# A minibinder against ribosomal protein uL24

The target is large ribosomal subunit protein uL24, from Pseudomonadota.

Target sequence: MNKIRKGDKVFINSGKDKGKDGIVSSILANGKVLVEGINMVKKHVSPNPNLGIQGGIVSQERPLDISNVAIFNSKTNKADKVVFKTLKDGKKIRVFKSNDEAIDV

Starting minibinder: DELIEEFYNARKYYTKQIRESMKFLVAYIYLLKNTPKDNKKKRRSYRKYIRFLKREIRELRREYREAVKEFIKKLQ

Computed backbone of the complex, before any changes:
Amino acid sequence: MNKIRKGDKVFINSGKDKGKDGIVSSILANGKVLVEGINMVKKHVSPNPNLGIQGGIVSQERPLDISNVAIFNSKTNKADKVVFKTLKDGKKIRVFKSNDEAIDV
Amino acid sequence: DELIEEFYNARKYYTKQIRESMKFLVAYIYLLKNTPKDNKKKRRSYRKYIRFLKREIRELRREYREAVKEFIKKLQ
């Protein structure tokens, strides 16, 4: 059961984007995640009309290691941790460690 | 279900990025071939980008192989 899921608001713990937050757009099988607007790299592309390449600077998202992000708790306005709680019917839910609030409504 | 989706997300991302990087690599190789040899500044810049793109493609292929390995491992 994954601690971080698509659609979560996450805080960036390390790297050039440390201190930023963003929405998880995709979870990848290799333990990496894509976060909107985070870990952007610039590629300088020269024009080539024969290949349909306009040129310029292109910004591209690169995956982050999932260990470099933390769930964002909007009630405390801080990064938090995910814990799992088992409900009466045996279902497990994600909750914020700091205030035991359910992450998924 | 999550296992399959996570693999498809990785496949979609890596194959797209490899394809785009290959297009840029071909473009820079073409530019280098068509730049006069006495224009050393432009040729040096194109060789720099060619080297960068080759490294990028190698790294993307490596990361995709790790995604395949994780997928196969979890099927077992």

Every structure here is a computer model, and each statement about binding is a prediction drawn from the modeled interface, not a measurement.

## Contacts along the two helices

The first mutant, p.Ala10Leu/p.Tyr13Asp, lowers predicted affinity sharply. In the starting design, our initial incumbent, helix 1 residue Ala10 grazes target Leu28 and Ala29, while Tyr13 packs against target Leu34 and Pro63 and hydrogen-bonds to the Glu61 backbone. The mutant has no reliable modeled pose. Leucine may crowd a tight space, and aspartate is a poor partner for nonpolar side chains, but the two effects cannot be separated.

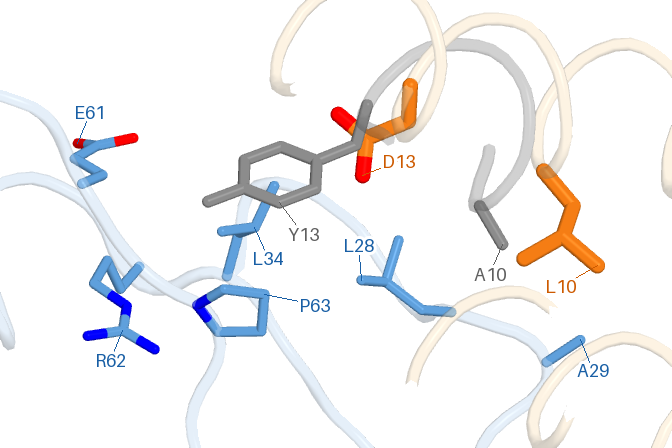
The p.Ala10Leu/p.Tyr13Asp mutant laid onto the earlier pose, with old side chains gray, new ones orange and target residues, including Leu28, Ala29, Leu34 and Pro63, blue. In every panel, a dashed line is a polar contact in that particular model; the text counts only contacts that most of the models share.

With p.Glu70Arg, predicted affinity is essentially unchanged. On helix 2, Glu70 only brushes target Ala29. The longer arginine packs on target Asn30 and hydrogen-bonds to its backbone, and binder Glu66 also settles against Asn30. These additions bring no clear benefit here, so the incumbent stays.

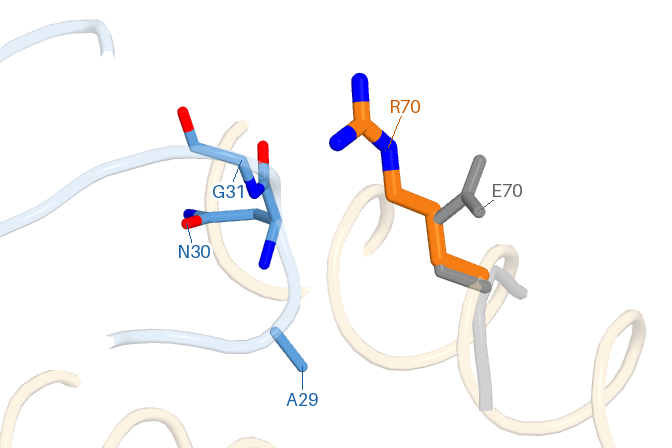
The p.Glu70Arg change beside target Ala29, Asn30 and Gly31.

Predicted affinity holds steady for p.Phe7Asn/p.Tyr28Glu. Binder position 7 skims target Ala29 with either side chain. Farther along helix 1, Tyr28 packs on target Ser46 and hydrogen-bonds to its side chain and backbone, whereas glutamate keeps only the side-chain bond. New contacts from binder Ala27 to target Asn48 and binder Tyr49 to the target His44 backbone may compensate. Neither change is kept.

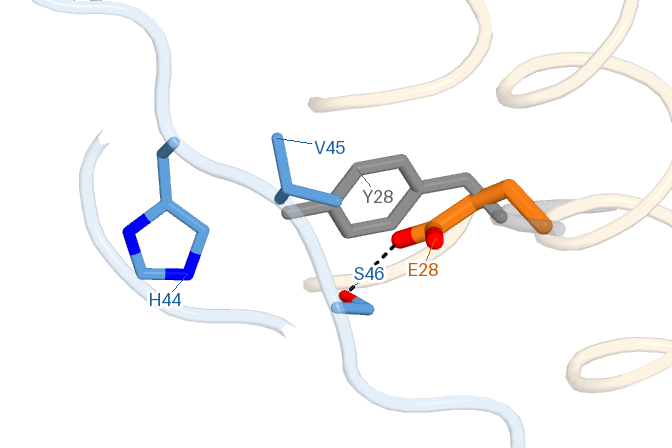
The p.Tyr28Glu change with target His44, Val45 and Ser46.

The shortening p.Glu56Asp also leaves predicted affinity about level. Glu56, on helix 2, has marginal contact with target Lys43 and Arg62, while aspartate forms a salt bridge with Lys43. Binder Glu63 pairs with Arg62, but binder Tyr28 loses a hydrogen bond to target Ser46. The gains and the loss may cancel, and the incumbent remains.

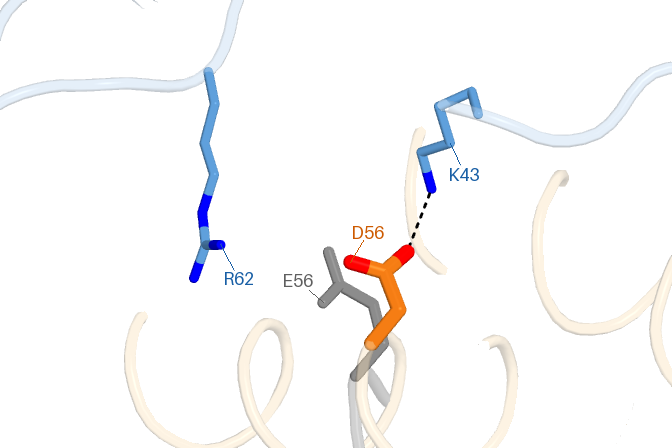
The p.Glu56Asp change near target Lys43 and Arg62.

For p.Glu2Pro/p.Ala10Ile/p.Lys23Leu, predicted affinity falls steeply. The original helix 1 residues touch the target only lightly: Glu2 at Asn2, Ala10 at Leu28 and Ala29, and Lys23 at Ile53. The mutant cannot be placed with confidence and is discarded. A second failure with a bulky residue 10 suggests limited room there, although the accompanying changes could contribute.

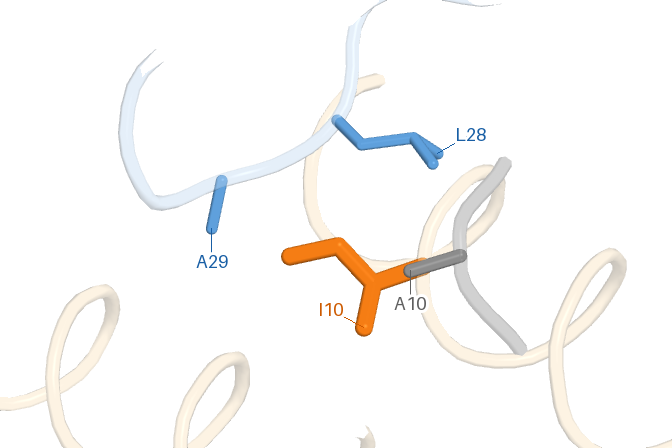
The p.Ala10Ile change beside target Leu28 and Ala29.

The mutant p.Glu20Gln/p.Tyr28Leu/p.Phe52Trp makes little difference to predicted affinity. Binder residue 20 gives up its hydrogen bond to target Gln60, and Leu28 retains none of the tyrosine's hold on target Ser46. On helix 2, however, Trp52 packs on target Lys43, where phenylalanine had no steady contact. The larger ring may offset the losses, or those contacts may matter little. The incumbent is unchanged.

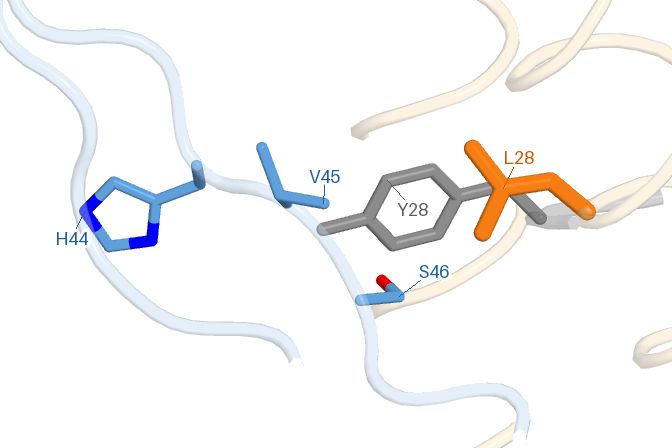
The p.Tyr28Leu change with target His44, Val45 and Ser46.

## Helix 1 beside target Ile27 to Leu34

Predicted affinity rises with p.Glu6Asp/p.Ala10Ser/p.Leu60Phe. Like the glutamate before it, binder Asp6 hydrogen-bonds to target Asn2, packs on Ile27 and Ala29, and shares a backbone hydrogen bond with Ala29. Binder Ser10 stays small but adds a hydroxyl that bonds to the Ala29 backbone. On helix 2, Phe60 lies against target Arg62, a common aromatic pairing that leucine did not provide.

Binder Glu2 also engages, packing on target Asn2, bonding to its backbone and forming a salt bridge with Arg5. No single change can take the credit, and all three pass into the new incumbent.

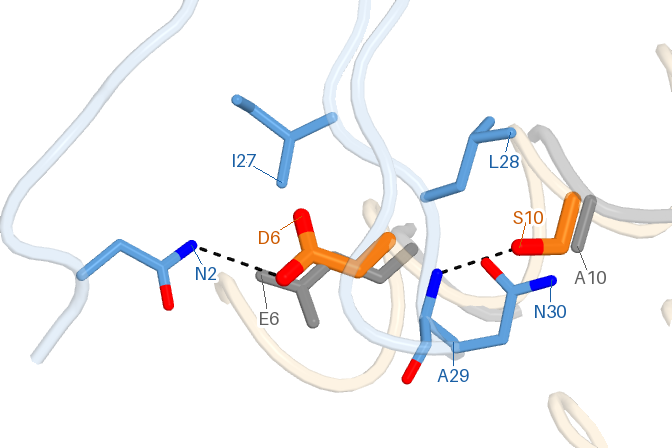
The p.Glu6Asp/p.Ala10Ser changes with target Asn2, Ile27, Leu28, Ala29 and Asn30.

Under p.Tyr13His, predicted affinity decreases. Histidine still packs on target Leu34 and Pro63 and also meets Leu28, but the hydrogen bond to the Glu61 backbone disappears, and binder Tyr14 loses its packing on target Leu28. The smaller, more polar ring probably suits this nonpolar patch less well. Because the change is made alone, it directly supports keeping Tyr13.

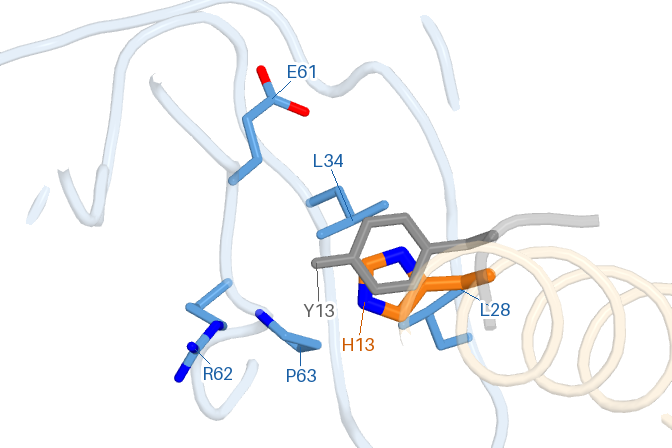
The p.Tyr13His change among target Leu28, Leu34, Glu61, Arg62 and Pro63.

The pair p.Phe7Ile/p.Tyr13Arg produces a large decrease in predicted affinity. No dependable pose remains to compare with binder Phe7's light touch on target Ala29 or Tyr13's packing on target Leu34 and Pro63. Position 7 accepted asparagine earlier, so suspicion falls mainly on residue 13, where arginine would press a charge against a nonpolar surface. The incumbent stands.

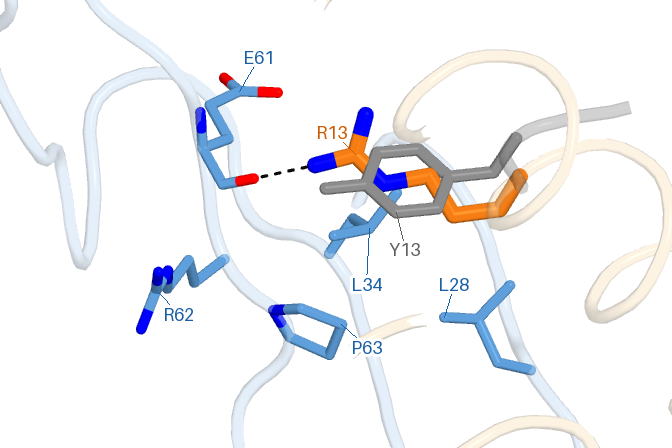
The p.Tyr13Arg change among target Leu28, Leu34, Glu61, Arg62 and Pro63.

## The target's Asn30 loop and the interface edges

Predicted affinity barely moves with p.Leu53Gln/p.Glu63Asp, both on helix 2. Gln53 hydrogen-bonds to the target His44 backbone, where leucine made no steady contact, while residue 63 loses its backbone bond to target Asn30. Binder Phe24 and Tyr28 gain contacts along target Lys43 to Ser46, but Asp6 loses its packing and Tyr13 its bond to target Glu61. That bond alone therefore seems unlikely to explain the preference for tyrosine. The mutant is not retained.

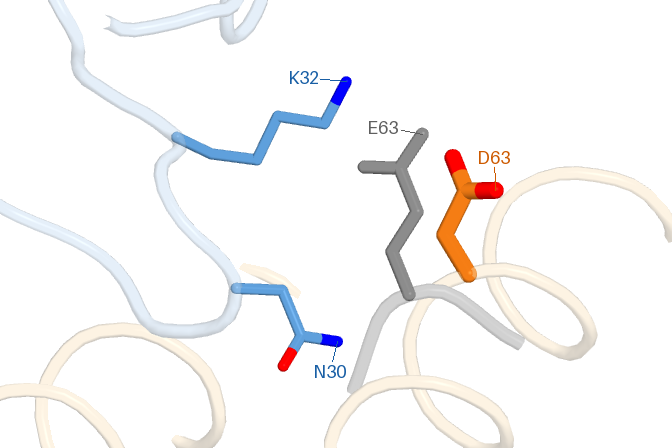
The p.Glu63Asp change near target Asn30 and Lys32.

The conservative p.Lys23Arg has no clear effect on predicted affinity. Binder Lys23 just grazes target Ile53, and arginine finds no lasting partner, although neighboring Phe24 gains packing on target Lys43. This helix 1 position appears peripheral, and lysine stays.

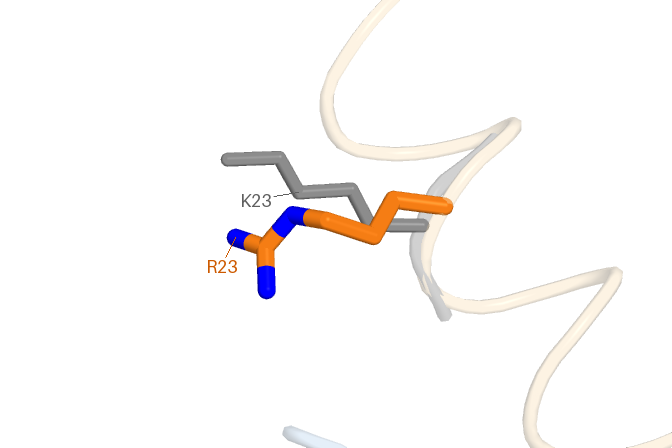
The p.Lys23Arg change, with no target residue close enough to be drawn.

With p.Glu2Gln/p.Glu70Leu, predicted affinity falls. Binder Glu2 packs on target Met1 and Asn2, bonds to the Asn2 backbone and pairs with Arg5. Neutral glutamine cannot form that salt bridge and only brushes Asn2, and binder Asp6 loses its bond to Asn2 as well. Leu70 gains packing on target Asn30, so the loosened start of helix 1 is the likelier cause. Both changes are dropped.

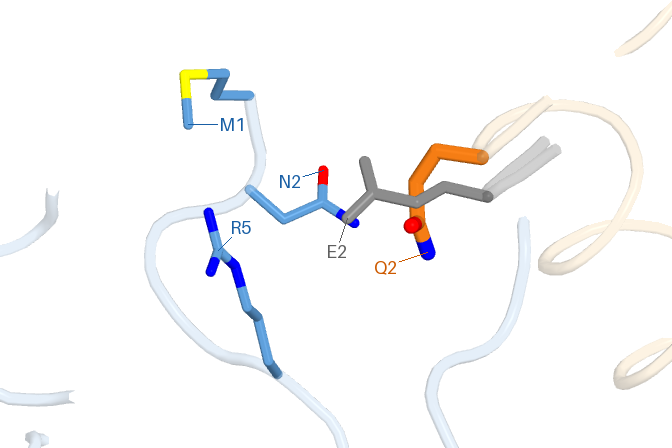
The p.Glu2Gln change with target Met1, Asn2 and Arg5.

For p.Ser21Gln/p.Ala27Tyr/p.Glu66Leu, predicted affinity stays about the same. Binder residue 21 loses its hydrogen bond to target Lys43, residue 27 loses its backbone bond to target Asn48, and residue 66 still just skims target Asn30. Binder Glu2 trades its Arg5 salt bridge for a bond to the target Met1 backbone, and binder Tyr14 releases target Leu28 and Asn30. The contacts do not explain why these losses cost so little. The incumbent remains.

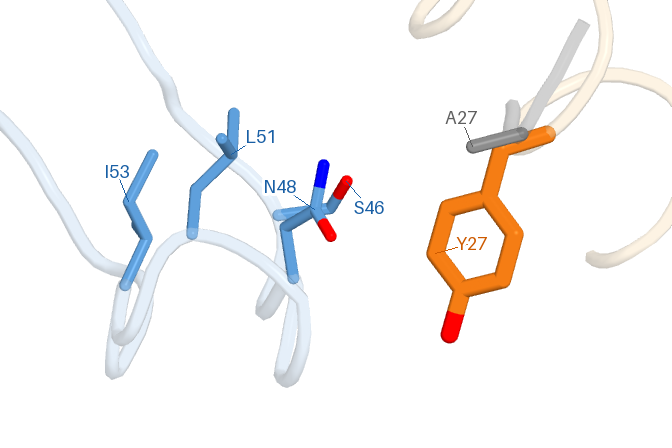
The p.Ala27Tyr change near target Ser46, Asn48, Leu51 and Ile53.

When p.Glu70Arg is made on the present incumbent, predicted affinity increases. Arginine again replaces a glancing contact with packing on target Asn30 and a hydrogen bond to its backbone. Binder Glu66 packs on Asn30 and Glu63 on target Lys32, while binder Tyr49 leaves target His44. The arginine's contacts match those of its earlier, neutral appearance, so its value may depend on the rest of the binder. Arg70 joins the incumbent.

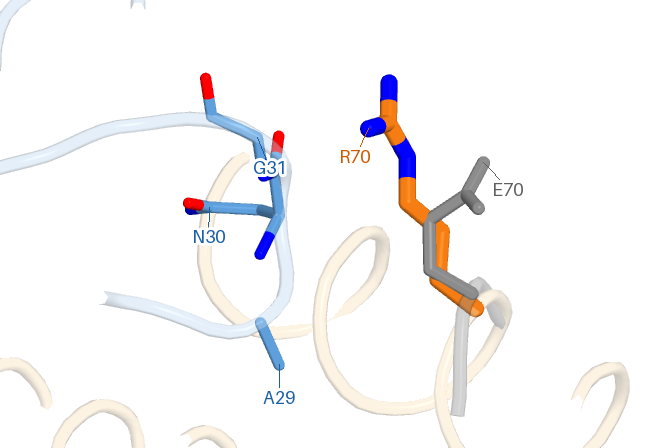
The p.Glu70Arg change on this background, with target Ala29, Asn30 and Gly31.

## Around target Lys43 to Ser46

The mutant p.Phe24Asn/p.Leu53Tyr raises predicted affinity. On helix 1, Phe24 packed on target Val45, whereas asparagine hydrogen-bonds to the side chain and backbone of target Ser46. On helix 2, Tyr53 packs on target His44 and bonds to its backbone, neither of which leucine did. Binder Tyr28 and Tyr49 also pack on His44, and Phe52 on target Lys43.

Hydrogen bonds from binder Tyr13, Gln17 and Ser21 to target Glu61, Gln60 and Lys43, respectively, are lost. Aromatic packing combined with backbone bonding plausibly outweighs them. Both changes enter the incumbent, their separate contributions unknown.

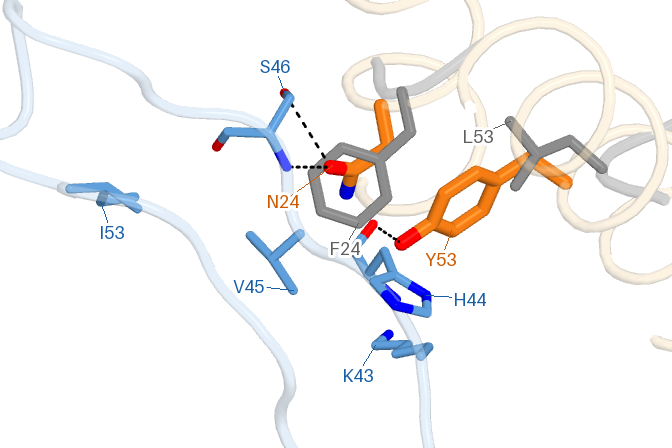
The p.Phe24Asn/p.Leu53Tyr changes with target Lys43, His44, Val45, Ser46 and Ile53.

Removing a hydroxyl through p.Tyr64Phe leaves predicted affinity much as it was. Neither ring at this helix 2 position contacts the target steadily, and new packing of binder Phe7 on target Ala29 makes no evident difference. Tyr64 stays.

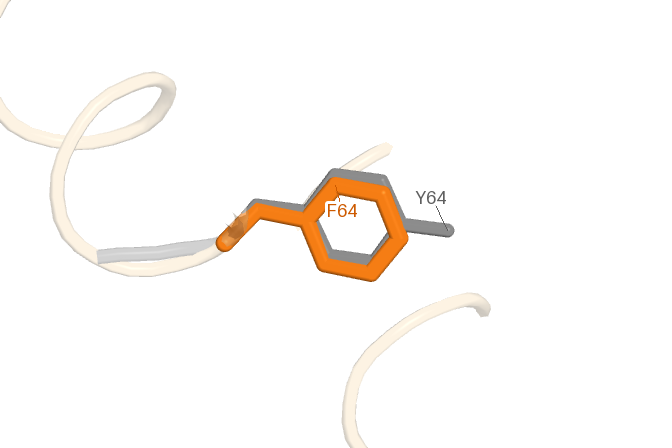
The p.Tyr64Phe change, with no target residue near enough to be shown.

Predicted affinity is similarly flat for p.Ser21Asp/p.Arg47Lys. Binder Ser21 has no steady partner in the incumbent, but aspartate forms a salt bridge with target Lys43, as binder Glu56 now does too. Binder Tyr53 gains packing on the same lysine, and residue 47 stays out of contact. Exposed charge pairs often yield little because water competes for them, which may apply here. Neither change is adopted.

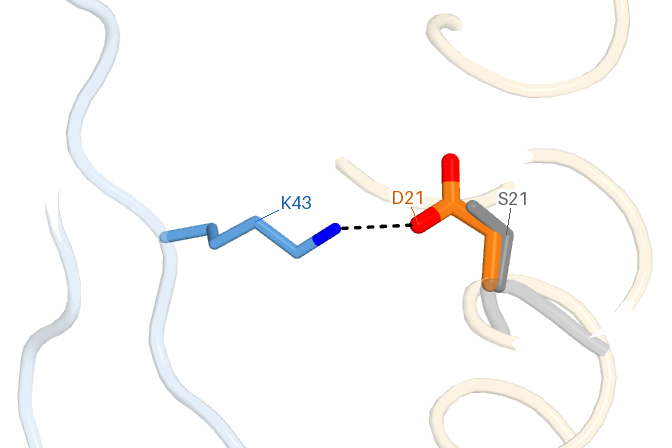
The p.Ser21Asp change beside target Lys43.

## The interface as a whole

The best design carries p.Glu6Asp/p.Ala10Ser/p.Phe24Asn/p.Leu53Tyr/p.Leu60Phe/p.Glu70Arg. Its interface is modeled with confidence, and its predicted affinity is far higher than that of the starting design.

Final sequence: DELIEDFYNSRKYYTKQIRESMKNLVAYIYLLKNTPKDNKKKRRSYRKYIRFYKREIREFRREYREAVKRFIKKLQ

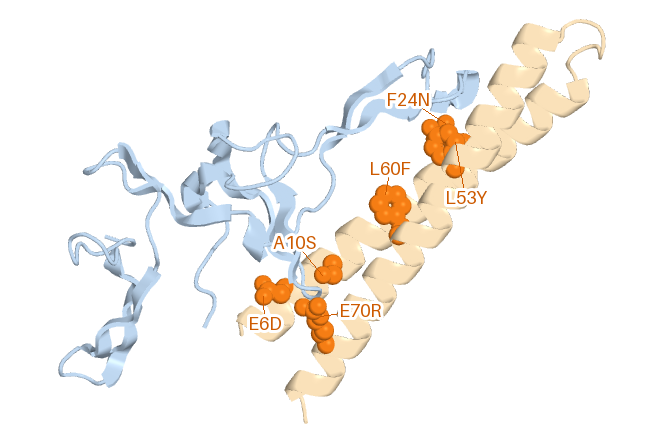
The whole final complex, with the target pale blue, the binder pale orange and side chains that differ from the start as orange spheres.

On helix 1, the predictions favor acidic residues at binder positions 2 and 6, facing target Asn2 and Arg5. They favor a small residue at 10, with serine able to bond to the target Ala29 backbone, and tyrosine at 13 to cover target Leu28, Leu34 and Pro63. Binder Asn9 and Tyr14 support this region through target Ile27, Leu28 and Asn30.

Along target Lys43 to Ser46, the favored arrangement combines a small hydrogen-bonding side chain at binder position 24 with aromatic rings at 28, 49, 52 and 53, although earlier designs tolerate replacement of Tyr28. Farther along helix 2, it places phenylalanine at 60 against target Arg62 and arginine at 70 against target Asn30. Of the retained changes, only Arg70 is tested alone, and it helps on just one of two backgrounds.

The predictions argue most directly against replacing binder Tyr13. Mutants with several changes also caution against bulky residues at 10 and, less firmly, against removing the charge at 2. Extra salt bridges to target Lys43 and conservative changes at binder positions 23, 47 and 64 offer no clear predicted gain.